Exploring a nanobody against a glucosaminidase domain-containing protein

The target, from Holdemania massiliensis: MTVVELYQPDEPAYTSDMDVSWHEWQPIGKAAGVVPVALLDLAEEYNINPVYAAAVFVLETDWGSSSAWLNNHNPAGIRCGDRYCKYGTATDGLRRMMEIMADYYTNGLTTVAQQRSLWSETEDTEQIVQLMIQLAEGK

The starting nanobody, numbered sequentially rather than by an antibody scheme: QVQLQESGGGLVQAGGSLRLSCAASGSISSIYAMGWYRQAPGKQRELVAVIVGDRILYADSVKGRFTISRDNAKNTVYLQMDSLRPEDTAVYYCNADDKYYNFKKYWGQGTQVTVSS

Predicted complex (target, then binder):
């Protein structure tokens, strides 16, 4: 069974029962220097699929290079009026990102496709799934 | 602030229809999504139908029976609920998402829909 066979648009965006396997996932390859350790800790705290959380981070920050992330601690590009919201710490911004995902699944948006369809103004579900595959493979 | 006013709930026999309305007022220019969630006794609130930009999302349990629509001139969304079943019994909440103010969510007070057998 390949990683491609494991990740599909209907993949759960959350972890309803704690499975040792999701605790064991760590960023490898290109992602290892990009995905913050705090993101993985917060994904566990909020019961979010950590590969999905990392894929959203990578997409939204263009692999950690976006000015909203670097200057505002704002990994999801969240708006506060005419400007990007500014968070006090990187952890604060990452927490806000996780809060939105958690709110989605508590209201019945339990799959990657469901969350991205509400979150993104454009269809990016397939792009997220391809990033999840890439991250799981360490590429 | 955004205010949401629901109307149209009530008691109906199985197989019947209801139409819910939700009018938004206040600082509404930054609202990007509006729609309906519901919460049955003892259950978590769940998405029913939401308009996001030009797209529509439906819960699988209501596809083909419920239709969401909007009147942009009135800043109002409607939920046409046909072929109602007892399991549709719930409090229906209007929701608006303000992506441009820190993903703030606004909720109406809810309107009861009761479907008798």
């Amino acid at each position: 069974m390949t990683v491609v066979e494991l990740y599909q648009p209907d993949e759960p965006a959350y972890t309803s029962d704690m499975d040792v396997s999701w605790h064991e996932w760590q960023p490898i390859g290109k992602a290892a220097g990009v995905v913050p350790v705090a993101l993985l800790d917060l994904a566990e705290e909020y019961n979010i699929n950590p590969v999905y959380a990392a894929a959203v981070f990578v997409l939204e920050t263009d692999w950690g290079s976006s000015s909203a992330w670097l200057n505002n601690h704002n990994p999801a590009g969240i708006r506060c009026g005419d400007r990007y919201c500014k968070y006090g710490t990187a952890t604060d911004g990452l927490r806000r990102m996780m809060e939105i995902m958690a709110d989605y699944y508590t209201n019945g948006l339990t799959t990657v496709a469901q969350q991205r369809s509400l979150w993104s103004e454009t269809e990016d579900t397939e792009q997220i799934v391809q990033l999840m595959i890439q991250l799981a493979e360490g590429k | 602030q955004v205010q949401l006013q629901e109307s149209g709930g009530g008691l109906v026999q199985a197989g019947g229809s209801l139409r819910l309305s939700c009018a938004a007022s206040g600082s509404i220019s930054s609202i990007y999504a509006m729609g309906w969630y519901r919460q049955a006794p003892g259950k978590q609130r769940e998405l029913v139908a939401v308009i996001v930009g030009d797209r529509i999302l439906y819960a699988d349990s209501v596809k083909g029976r419920f239709t969401i629509s909007r009147d942009n001139a009135k800043n109002t969304v409607y939920l046409q609920m046909d072929s109602l079943r007892p399991e549709d019994t719930a409090v229906y909440y209007c929701n608006a998402d303000d992506k441009y103010y820190n993903f703030k969510k606004y909720w109406g007070q809810g309107t009861q829909v009761t479907v008798s057998s």

Every structure and every shift in binding described here is a computed prediction, with no measurement to confirm it.

Round 1. What happens with Y32G, in the binder's CDR1?

Result: The substitution is predicted to be harmful. The tyrosine hydrogen-bonds to the backbone of target L118, whereas the glycine variant has no reliable placement on the target. Glycine may loosen the loop. The starting design remains the baseline.

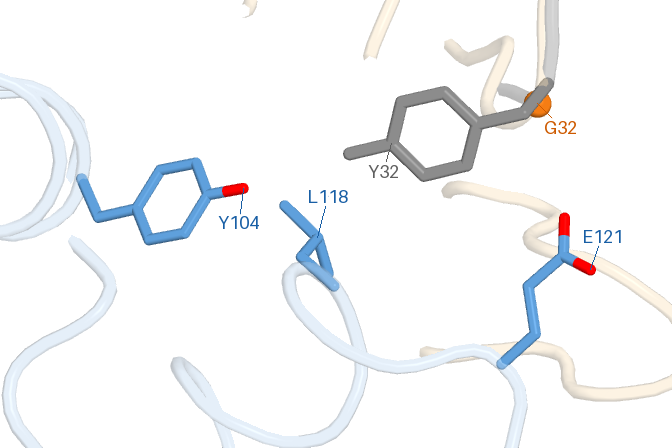
Y32G near target Y104, L118 and E121, with the old side chain gray, the new one orange and target residues blue. Here and below, any dashes link polar atoms that lie close in one sampled model; only those that persist from model to model count as bonds in the text.

Round 2. How does V52I, in CDR2, compare?

Result: It ranks about level and is not kept. Both branched hydrophobic side chains rest against target L118, so the extra carbon seems to fit without adding much.

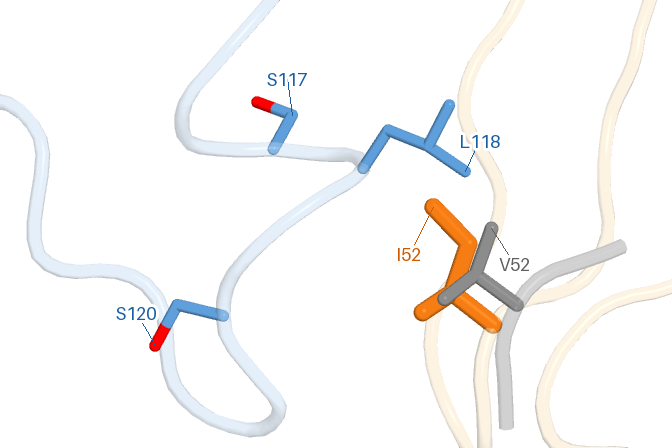
V52I beside target S117, L118 and S120.

Round 3. What does D97E do in CDR3?

Result: The variant is predicted to bind better. Aspartate only grazes target L118, while glutamate lies against target Y104 and hydrogen-bonds to it, probably thanks to its longer reach. Binder Q44 also gains hydrogen bonds to the backbone of target Y105 and T106, although binder Y32 loses its bond to L118. D97E joins the baseline.

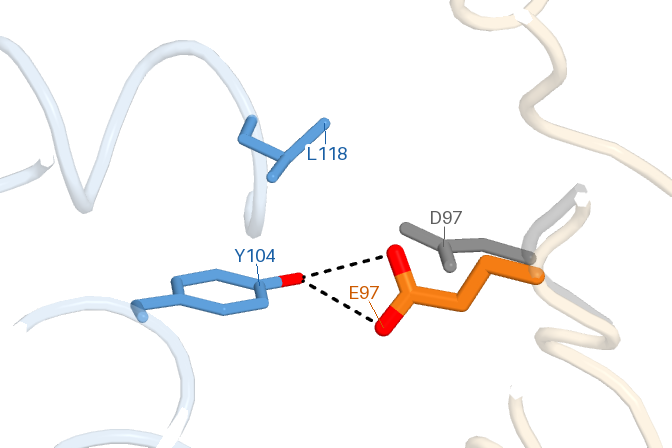
D97E with target Y104 and L118.

Round 4. How does L57N fare in CDR2?

Result: It ranks lower and is dropped. Leucine covers target S117 and L118. Asparagine stays against S117 and hydrogen-bonds to it, but leaves L118, and contacts of binder R55 and K99 shift. A small polar group may suit this partly hydrophobic surface less well.

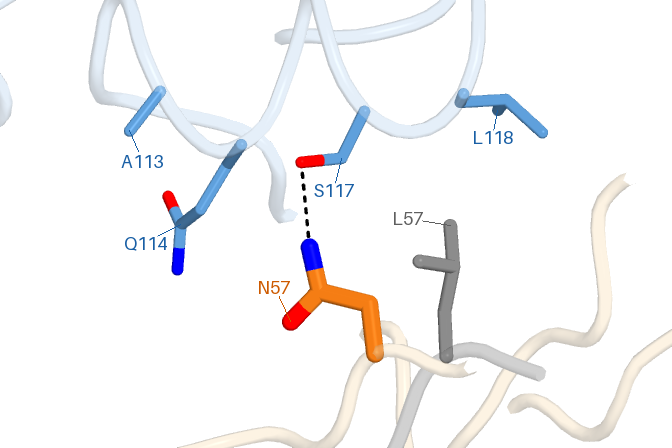
L57N alongside target A113, Q114, S117 and L118.

Round 5. What comes of K104R, in CDR3?

Result: The swap is predicted to be harmless, and the baseline stays. Neither side chain touches the target consistently, and the positive charge is preserved.

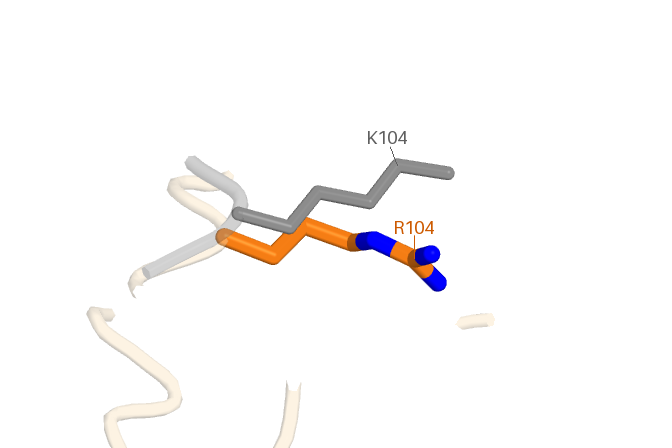
K104R, with no target residue close enough to draw.

Round 6. What about F103L, also in CDR3?

Result: This design is predicted to bind worse and is set aside. Phenylalanine nestles against a hydrophobic cluster of target I78, I100 and W119. With leucine, the nanobody docks differently, placing that residue against target P36, A38, A90, T91 and L94. The ring may therefore help anchor the original arrangement.

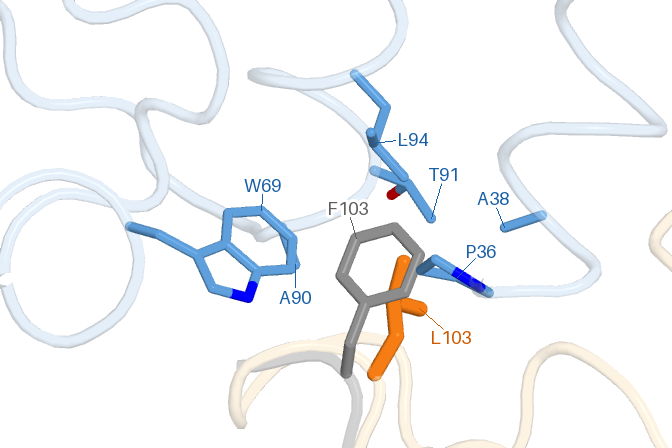
F103L with target P36, A38, W69, A90, T91 and L94, the old binder laid onto the new pose.

Round 7. Where does I28T, in CDR1, leave the design?

Result: Its rank is essentially unchanged, so isoleucine stays. Neither residue has a lasting target contact, which probably explains why the added polarity matters little.

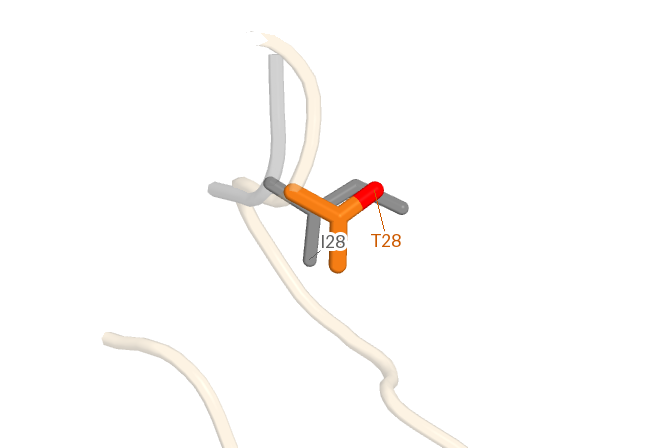
I28T, with no target residue near enough to show.

Round 8. What does Y32F do in CDR1?

Result: It is predicted to be harmless but is not adopted. In the current baseline, the tyrosine leans on target E121, and phenylalanine does likewise. The hydroxyl appears dispensable.

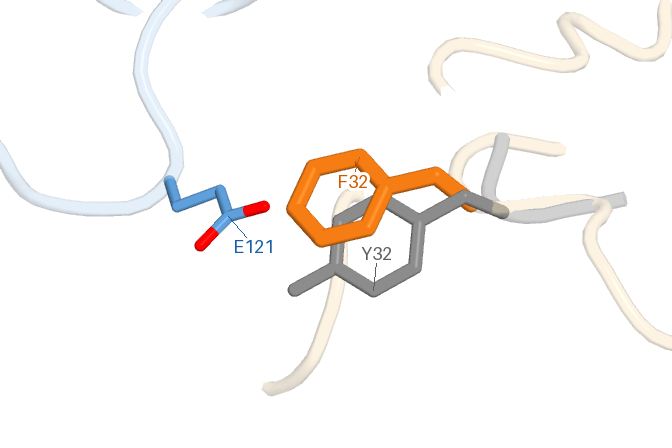
Y32F next to target E121.

Round 9. How does Y100W compare in CDR3?

Result: It ranks about the same, and the baseline holds. Tyrosine lies against target R79 and forms a backbone-to-backbone hydrogen bond with G81. Tryptophan keeps both and spreads onto G81 and D82, while binder K99 gains contacts with target L118 and W119. More contact does not necessarily raise the rank.

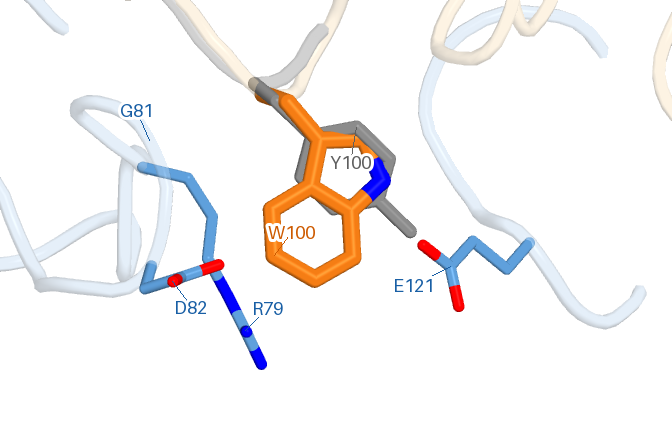
Y100W with target R79, G81, D82 and E121.

Round 10. What is the effect of F103I in CDR3?

Result: It is predicted to be very harmful and is discarded. In place of the ring's fit against target I78, I100 and W119, no dependable docking emerges. Isoleucine is hydrophobic too, so size and shape probably matter here.

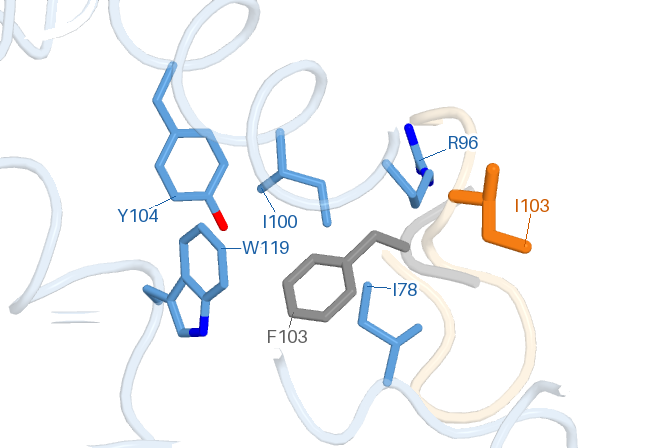
F103I laid onto the earlier design's pose, with target I78, R96, I100, Y104 and W119.

Round 11. What follows from E97I, in CDR3?

Result: The variant ranks lower, so glutamate stays. Isoleucine gives up the hydrogen bond and packing with target Y104 and touches L118 instead. Among other shifts, binder K105 and W107 lose their packing against target D103 and N107, respectively. Both aspartate and isoleucine miss Y104, suggesting that this position needs length and a polar tip together.

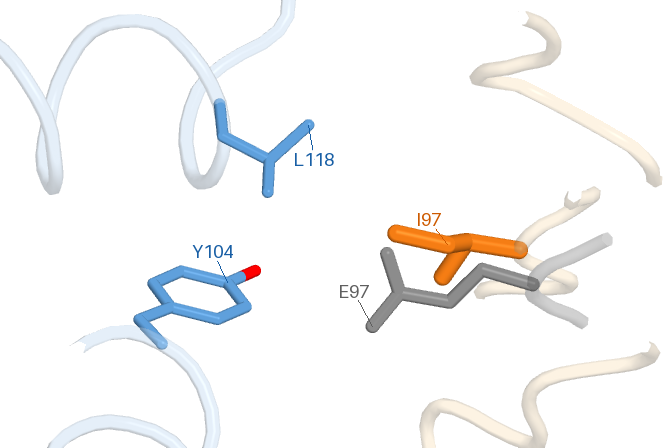
E97I beside target Y104 and L118.

Round 12. How does K105H fare in CDR3?

Result: It is predicted to bind worse and is not kept. Lysine lies against target D103 and forms a salt bridge with it. The histidine variant sits differently, with the new residue against target G33 and V34 and hydrogen-bonded to the V35 backbone. Shorter and mostly neutral, histidine probably cannot replace the charge pair.

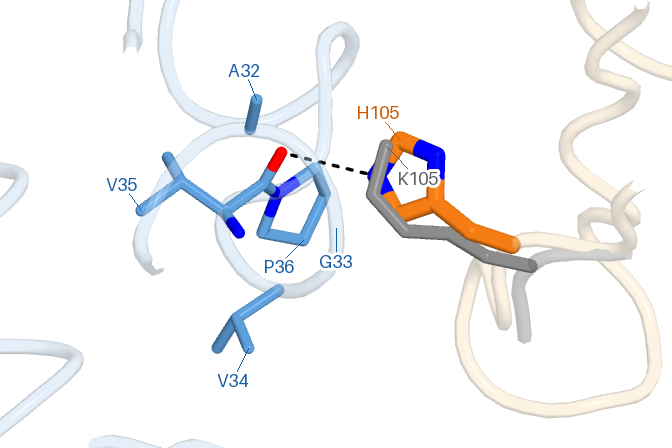
K105H with target A32, G33, V34, V35 and P36, the old binder laid onto the new pose.

Round 13. And what of Y100N, in CDR3?

Result: It is predicted to be harmless, leaving the baseline as it is. Asparagine loses the packing on target R79 but retains the backbone bond to G81, and binder K99 gains contact with target W119. Tyrosine, tryptophan and asparagine all rank alike, so the main chain seems to do the work.

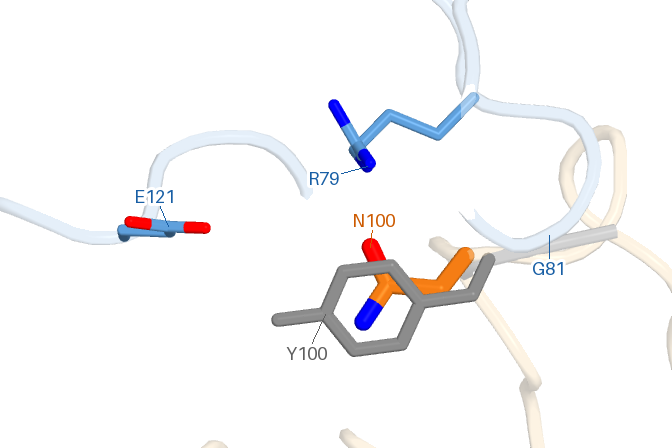
Y100N near target R79, G81 and E121.

Round 14. What does Y32K do in CDR1?

Result: It ranks higher and joins D97E in the baseline. Tyrosine rests on target E121, but lysine has no persistent target contact. Binder K99 moves its hydrogen bond from the backbone of target W119 to that of L118 and settles against W119, while binder Y100 gains packing on target G81. Binder L57 leaves L118, and binder Q44 loses its bond to target Y105.

These contacts do not clearly explain the gain. Lysine may offer a loose attraction to the target's acidic E121 and E123 without the backbone freedom of glycine.

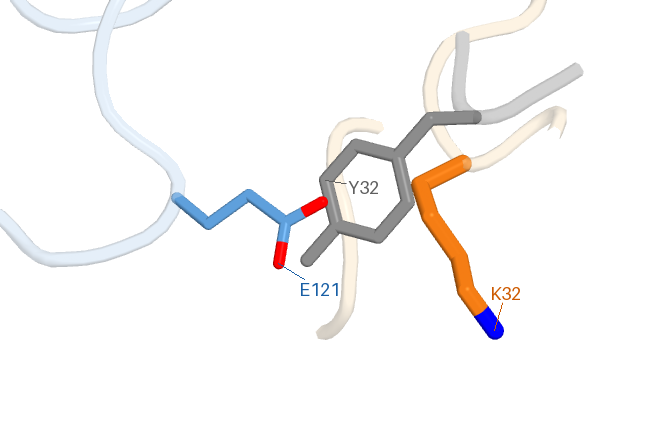
Y32K with target E121.

Round 15. How does N102D compare in CDR3?

Result: It ranks about level and is not carried forward. Aspartate turns the side-chain hydrogen bond with target R96 into a salt bridge and loses contact with C85. The packing on target I78 and the backbone bonds with R79 and R96 persist. The cost of shedding water from a charge may offset the new attraction.

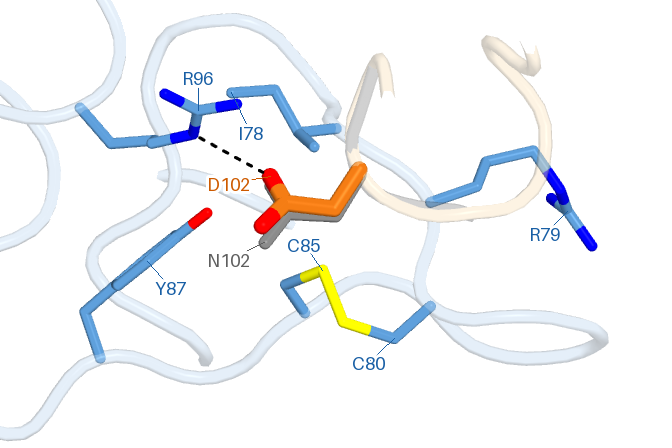
N102D among target I78, R79, C80, C85, Y87 and R96.

Round 16. What does F103L do on the baseline that now carries Y32K+D97E?

Result: It is predicted to bind far worse, and phenylalanine stays. Leucine still touches target I78 and I100 but misses W119. Binder K99 loses its contacts with target L118 and W119, and binder Y100 loses its backbone bond to target G81. New hydrogen bonds from binder K32 and Q44 evidently do not compensate. The full ring seems to support the surrounding CDR3 contacts.

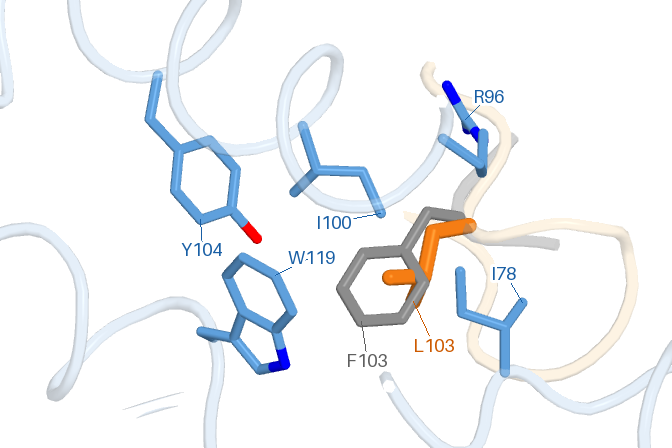
F103L with target I78, R96, I100, Y104 and W119.

Round 17. What comes of Y101S, in CDR3?

Result: It is predicted to be harmless and is not adopted. Tyrosine lies over target C80 and G81, whereas serine makes a backbone-to-backbone hydrogen bond with R79. Binder K99 trades packing on target W119 for a bond to its backbone, and binder Y100 loses some contact with target G81 and D82. The ring appears optional.

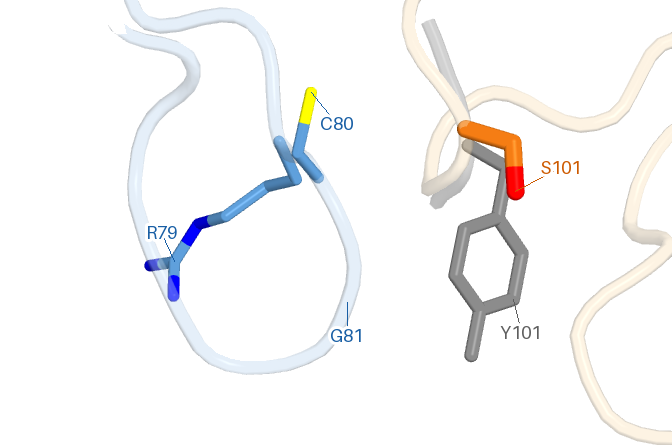
Y101S beside target R79, C80 and G81.

The best design overall is Y32K+D97E. It ranks far higher than the start, with moderate confidence in its predicted interface.

Its sequence is: QVQLQESGGGLVQAGGSLRLSCAASGSISSIKAMGWYRQAPGKQRELVAVIVGDRILYADSVKGRFTISRDNAKNTVYLQMDSLRPEDTAVYYCNAEDKYYNFKKYWGQGTQVTVSS

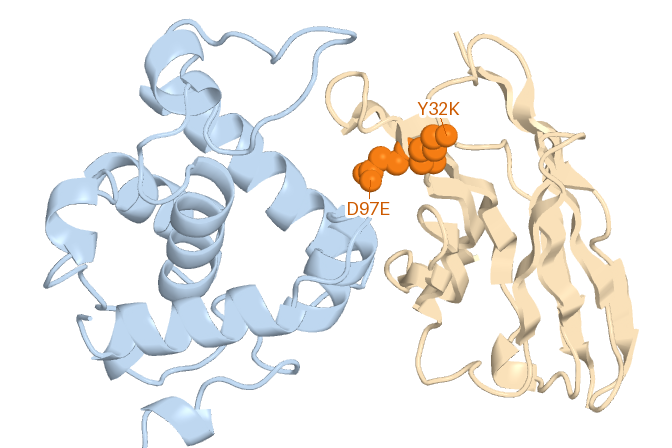
The final complex, target pale blue and binder pale orange, with side chains that differ from the start as orange spheres.

The predictions favor a CDR3 with phenylalanine at 103 against target I78, I100 and W119, glutamate at 97 reaching target Y104, and lysine at 105 pairing with target D103. Binder positions 100 to 102 tolerate the side chains tried while keeping backbone bonds to the target's R79 to G81 loop. Elsewhere, they favor lysine at 32, leucine at 57, and valine or isoleucine at 52 against target L118.

Binder Y37, R45 and L47 meet target N107, R55 pairs with target E123, and K99 meets target L118 and W119, though none of these is tested by substitution. The predictions argue against leucine or isoleucine at 103, aspartate or isoleucine at 97, histidine at 105, asparagine at 57 and glycine at 32.